The target is a response regulator transcription factor from Campylobacterales, a type of protein that links bacterial signalling to gene expression. The site lies in its N-terminal region, where helices and neighbouring loops present hydrophobic side chains among polar and charged ones.

Target sequence: MNILIVEDYVIVAKQLAKFLKAEGYHCDVAFGYKEAQQLIDENHYALILLDWNLGDGDGLILLKEIRDMGIQTPVFMLSANSEVDDRVAVLDSGADDYLCKPYSTVELLARVRALLRRENSIKKTEITIGNVTLLESNREVFVGKEKIELTTAEFDLLELMMKNPNQVLTRYQLSEHINKSNYSVKHSNLVDVHVKNIRKKLQNKEFIKSIRGVGYKIGKSS

The starting design is a helical minibinder of 64 residues: HLLKEFIQLLVFVITSIIGTTRTVKRMIEEGVDKEEIKKYAEPHLKVFGEGIEDLIKLFKKIIQ

All structures and binding effects described here, however plausible, are computed rather than measured. Each trial makes substitutions in the best binder so far, called the parent.

## Trial 1: Position 36

What does E36Y do in the binder's second helix?

Prediction: Modelled affinity is about the same. Neither glutamate nor tyrosine keeps contact with the target, and the parent stays.

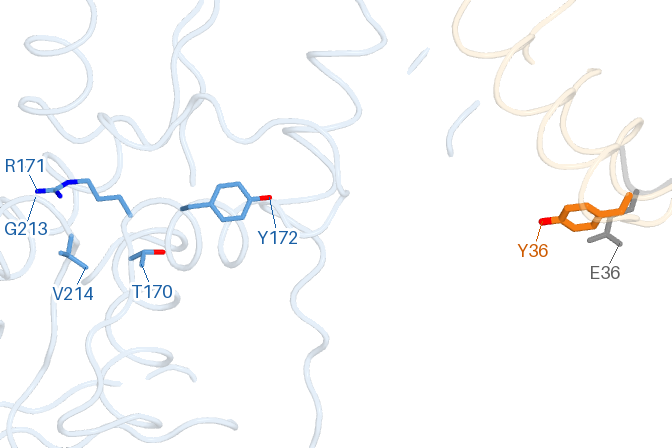
E36Y (old side chain gray, new orange) with target residues in blue, including Arg171 and Tyr172. In every panel, a dashed line is a polar contact in that particular model; a bond that most other predictions lack is treated as absent in the text.

## Trial 2: Position 12

Can leucine replace a first-helix aromatic ring, as in F12L?

Prediction: The variant is predicted to bind better and becomes the parent. Leucine gives up target Tyr103 but keeps Gln15, Leu16 and Thr105. Binder Lys4 and Val13 now reach target Tyr9 and Gln15, respectively, so leucine may let the helix settle more comfortably.

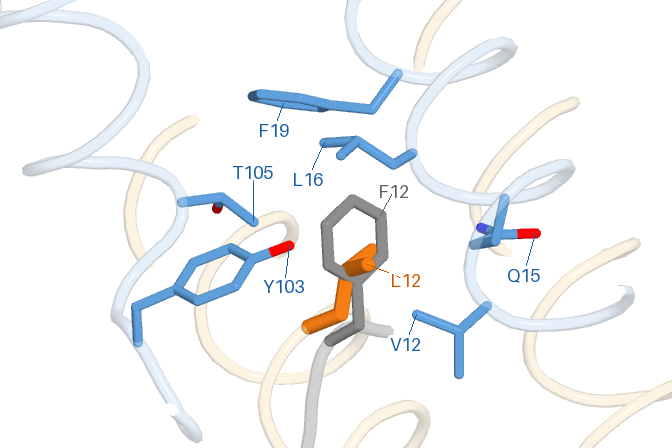
F12L beside target Gln15, Leu16, Tyr103 and Thr105.

## Trial 3: Position 39

Does removing a second-helix charge with K39Q matter?

Prediction: Expected affinity hardly moves. Neither side chain engages the target steadily, and lysine stays.

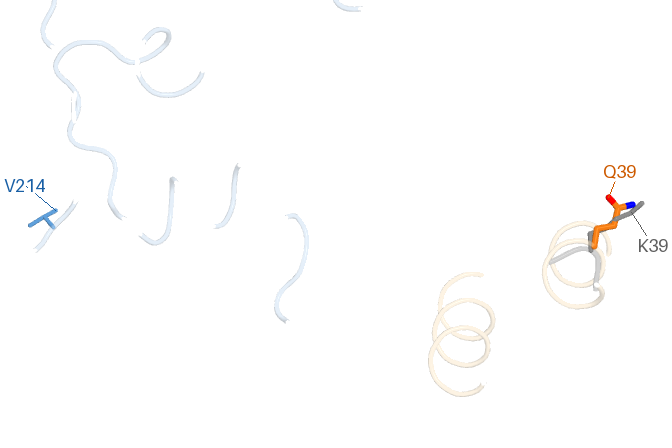
K39Q with target Val214.

## Trial 4: A charge at 12

How does L12E fare?

Prediction: Predicted affinity falls. Glutamate hydrogen-bonds to target Tyr103 but loses leucine's packing against Gln15 and Leu16, while binder Glu5 loses its bond to the backbone of target Ile11. A carboxylate is probably costly in this partly hydrophobic spot.

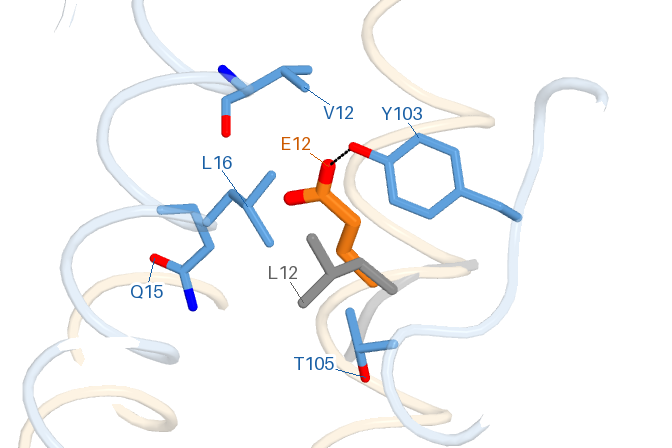
L12E beside target Gln15, Leu16 and Tyr103.

## Trial 5: Both helices

What follows from combining L9N, L12F, E30D and P43E?

Prediction: The variant is predicted to bind far worse, with no reliable placement on the target. In the parent, Leu9 and Leu12 share target Gln15, Pro43 rests on target Ala22, and Glu30 is peripheral. Disrupted packing is plausible, but no single substitution can be blamed.

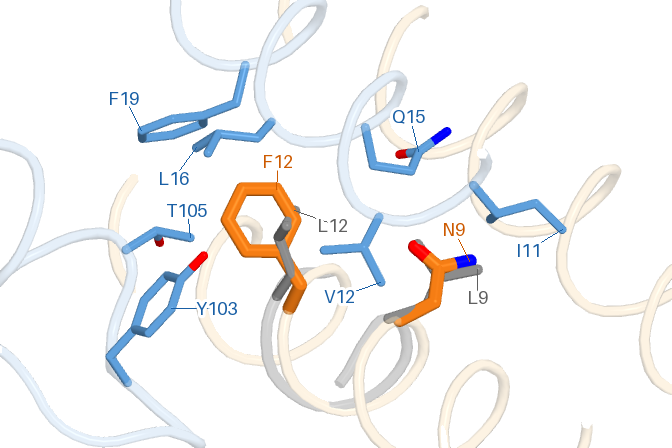
L12F and L9N with target Ile11, Val12, Gln15 and Leu16.

## Trial 6: Position 26

What about a hydrophobic residue late in the first helix, R26L?

Prediction: Computed affinity is essentially unchanged. Neither residue makes a lasting target contact, and the parent stands.

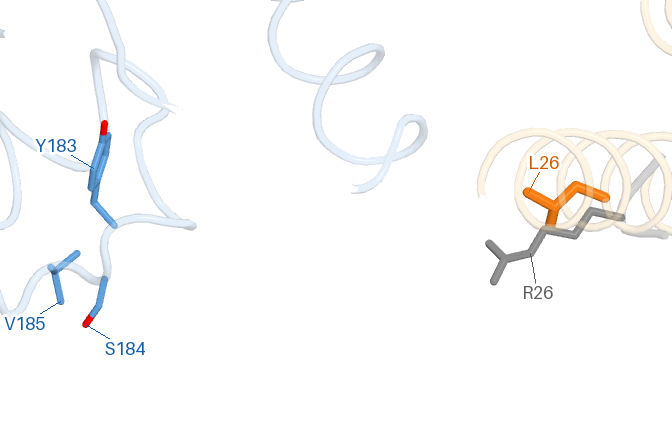
R26L with target Tyr183, Ser184 and Val185.

## Trial 7: Position 23

Does trimming a first-helix side chain with T23A register?

Prediction: Binding is expected to be similar. Alanine loses threonine's contact with target Tyr172, which apparently contributes little. Threonine stays.

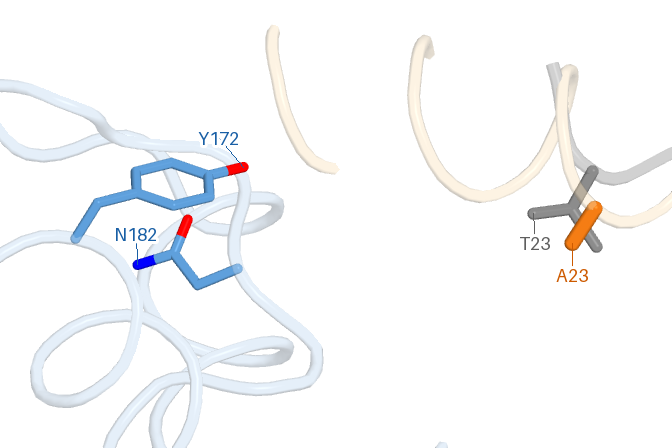
T23A with target Tyr172 and Asn182.

## Trial 8: Two hydroxyls

What happens when T15L and Y40F make the interface less polar?

Prediction: Predicted affinity falls sharply. Binder Thr15 hydrogen-bonds to the backbone and side chain of target Thr105, and binder Tyr40 to target Glu23. Neither new side chain can do this. The binder shifts, with Leu15 against target Pro102, Tyr103 and Ser104, and its Phe40 out of steady contact. The lost bonds probably matter, though their shares are unknown.

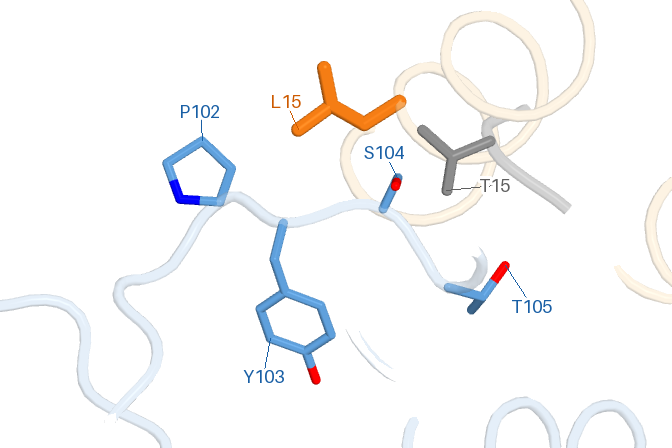
T15L beside target Pro102 through Thr105.

## Trial 9: Position 16

Is there room for a ring, with S16Y?

Prediction: Modelled affinity holds level, so serine stays. Tyrosine packs against target Phe19 and Thr105 but forfeits serine's hydrogen bonds to Thr105. Nearby contacts also rearrange, and gains may offset losses.

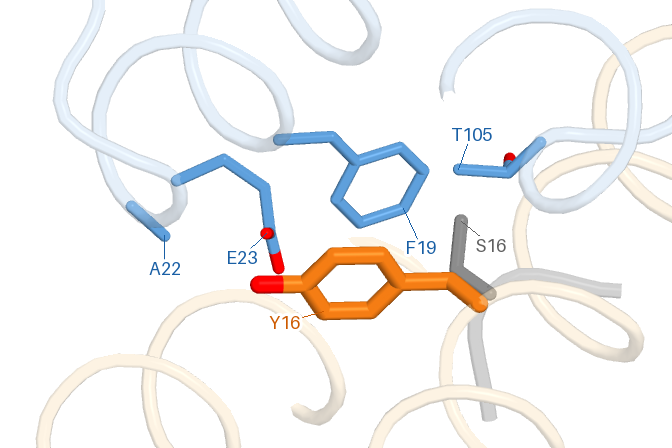
S16Y beside target Phe19 and Thr105.

## Trial 10: Positions 19 and 26

How do G19A and R26E act together?

Prediction: They are expected to enhance affinity, and both carry forward. Alanine's methyl rests on target Val106, which glycine only grazes, and binder Ile18 joins it there. Binder Glu26 makes no steady contact. Alanine's packing and helical preference offer an explanation, but its effect is not isolated.

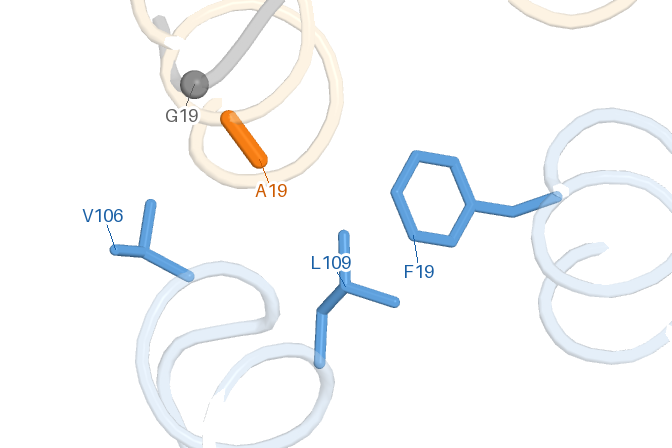
G19A beside target Phe19, Val106 and Leu109.

## Trial 11: Positions 8 and 12

What does pairing Q8L with L12V do?

Prediction: The variant is predicted to bind about as well, and the parent stays. Binder Leu8 trades glutamine's contacts, including a hydrogen bond to target Lys101, for packing against Val12, Pro102 and Tyr103. The shorter binder Val12 leaves target Gln15 and Leu16 and meets Tyr103. These exchanges may balance.

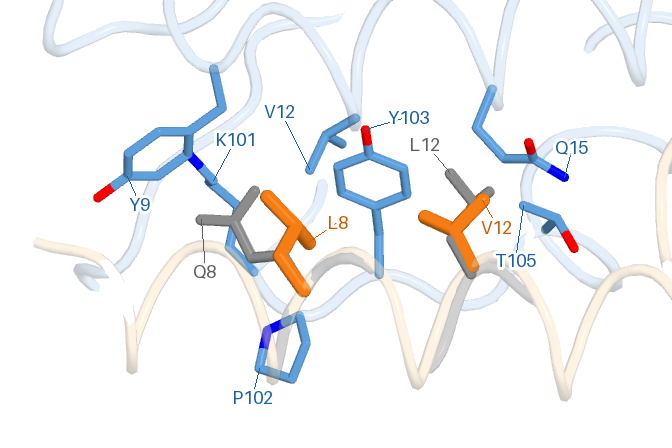
Q8L and L12V with target Gln15, Lys101, Pro102 and Tyr103.

## Trial 12: Two leucines

How does the interface respond to L9I and L58Q?

Prediction: The pair is expected to reduce affinity greatly. Both positions still touch target Ile11, but binder residues 9 and 12 lose target Gln15. Isoleucine's branching may alter how the helix sits, and polar glutamine may be a poor partner for target Ile11.

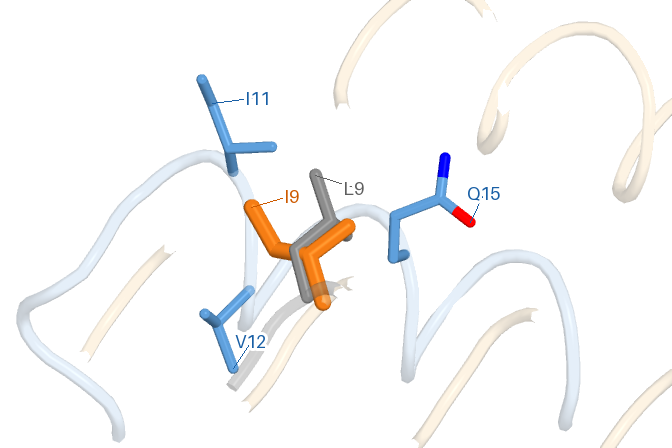
L9I beside target Ile11, Val12 and Gln15.

## Trial 13: Rings and charges

What comes of E5F, L9F, E50K and L58D?

Prediction: Predicted affinity falls steeply, and no dependable complex emerges. Likely liabilities include reversing the charge that pairs with target Lys18 and replacing both leucines around target Ile11, one with an acid.

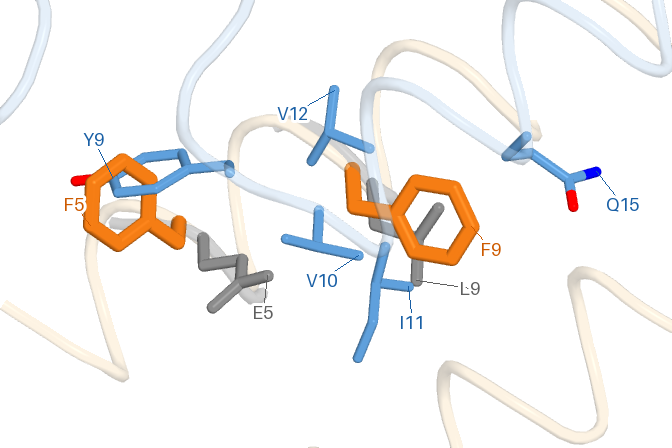
E5F and L9F with target Tyr9, Ile11 and Gln15.

## Trial 14: Acids and bulk

Where do Q8E, A19E, V47I and L58Y lead?

Prediction: The variant is predicted to bind much worse. Binder Glu8 and Glu19 gain salt bridges to target Lys101 and Arg113, respectively, while binder positions 47 and 58 keep their partners. However, binder Glu8 approaches the like charge of target Glu7, and binder His44 loses packing against target Glu23. Repulsion and the cost of burying charge may outweigh the new bridges.

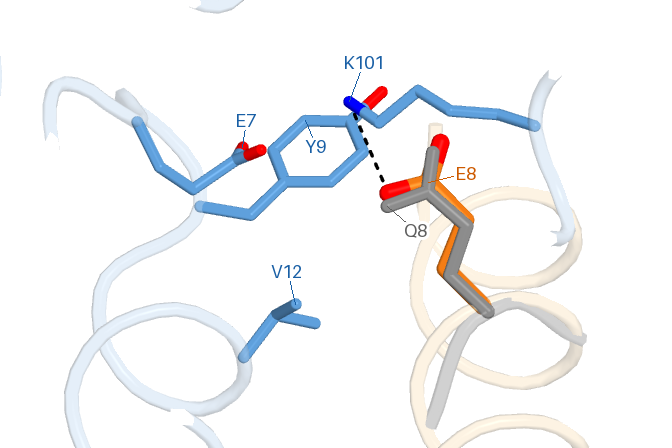
Q8E beside target Glu7, Tyr9 and Lys101.

## Trial 15: Across the site

What is the effect of K4Q, L9F, I18R and V47A?

Prediction: Expected affinity drops far below the parent's, and the binder cannot be placed with confidence. The original residues contact target Tyr9, Ile11, Val106 and Lys18, respectively, so several supports may be disturbed at once.

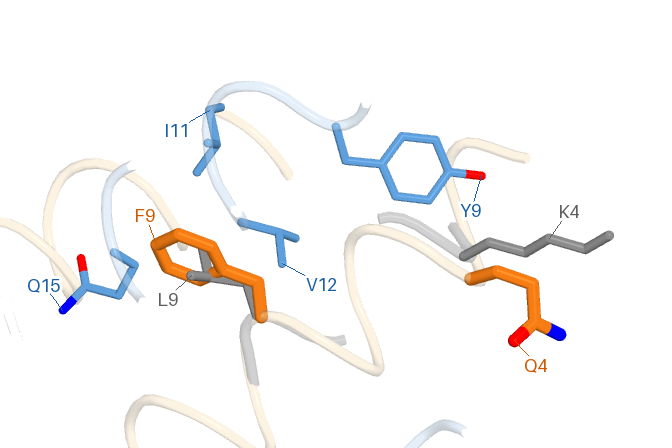
L9F and K4Q with target Tyr9, Ile11 and Gln15.

## Trial 16: Shorter side chains

Do E5D and I7A make a difference early in the first helix?

Prediction: They are expected to reduce affinity substantially. Their own contacts do not explain it: aspartate still meets target Tyr9, and alanine, like isoleucine, only brushes target Pro102. Binder Lys4 and Gln8 lose target Tyr9, and binder Leu12 loses packing against target Thr105, suggesting an indirect effect.

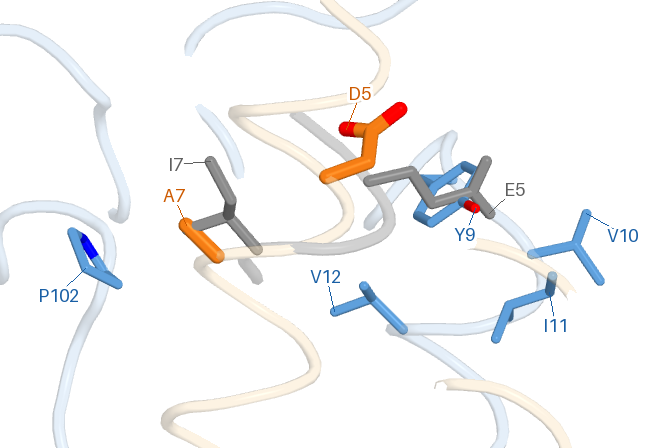
E5D and I7A with target Tyr9 and Pro102.

## Trial 17: The N-terminus and first helix

How do H1R, L2E, Q8L and I18E fare?

Prediction: Predicted affinity rises, making this the parent. Binder Arg1 keeps histidine's contact with target Tyr9 and adds a salt bridge to Asp8 and a hydrogen bond to its backbone. Binder Leu8 loses the hydrogen bond to target Lys101 but packs against it, Tyr9 and Pro102. Binder Glu18 still touches target Val106, while binder Glu2 has no steady partner. Both charge pairing and packing may contribute.

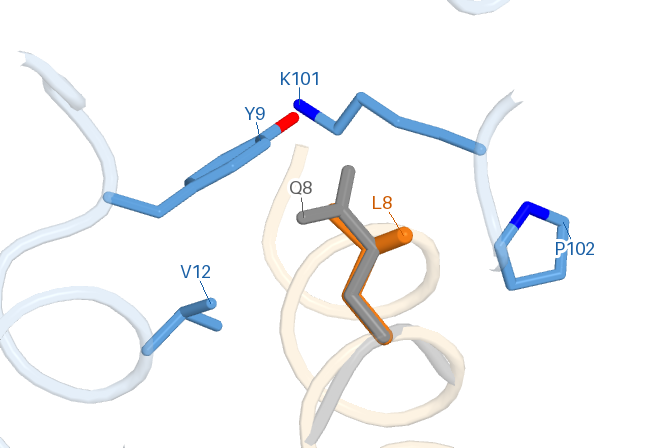
Q8L beside target Tyr9, Lys101 and Pro102.

## Trial 18: Proline, rings and lysine

What do E5P, L8F, R22F and E50K bring?

Prediction: The variant is predicted to bind worse. Binder Phe8 keeps leucine's partners, but Pro5 loses glutamate's bond to the backbone of target Ile11. Binder Phe22 loses target Val106, and binder Lys50 cannot retain the salt bridge to target Lys18. Any of these losses could contribute.

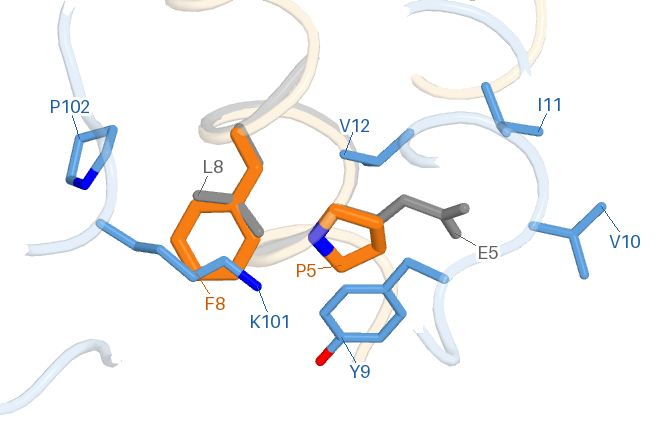
L8F and E5P with target Tyr9, Ile11, Lys101 and Pro102.

## What this target wants

The best design comes from trial 17 and is predicted to bind far better than the start. It carries H1R, L2E, Q8L, F12L, I18E, G19A and R26E.

Final sequence: RELKEFILLLVLVITSIEATTRTVKEMIEEGVDKEEIKKYAEPHLKVFGEGIEDLIKLFKKIIQ

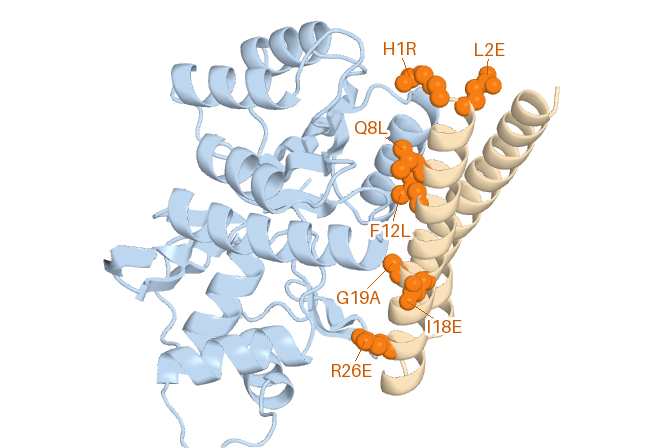
The final complex, with the target pale blue, the binder pale orange and substituted side chains as orange spheres.

The predictions favor aliphatic side chains along the binder's first helix: Leu8 against target Tyr9 and Pro102, Leu12 against target Gln15 and Leu16, and Ala19 against target Val106, with binder Leu9 and second-helix Leu58 sharing target Ile11. Leucine at position 12 has the cleanest support, outperforming phenylalanine and glutamate in single substitutions. The other preferences are inferred from combinations.

Around that packing, the predictions favor matched polar partners: binder Thr15 with target Thr105, binder Tyr40 and His44 with target Glu23, binder Glu50 with target Lys18, and binder Arg1 with target Asp8. They argue against acids at binder positions 8 and 12, polar residues at 58, a positive charge at 50, replacing Leu9, shortening residues 5 and 7 together, and removing both hydroxyls at 15 and 40.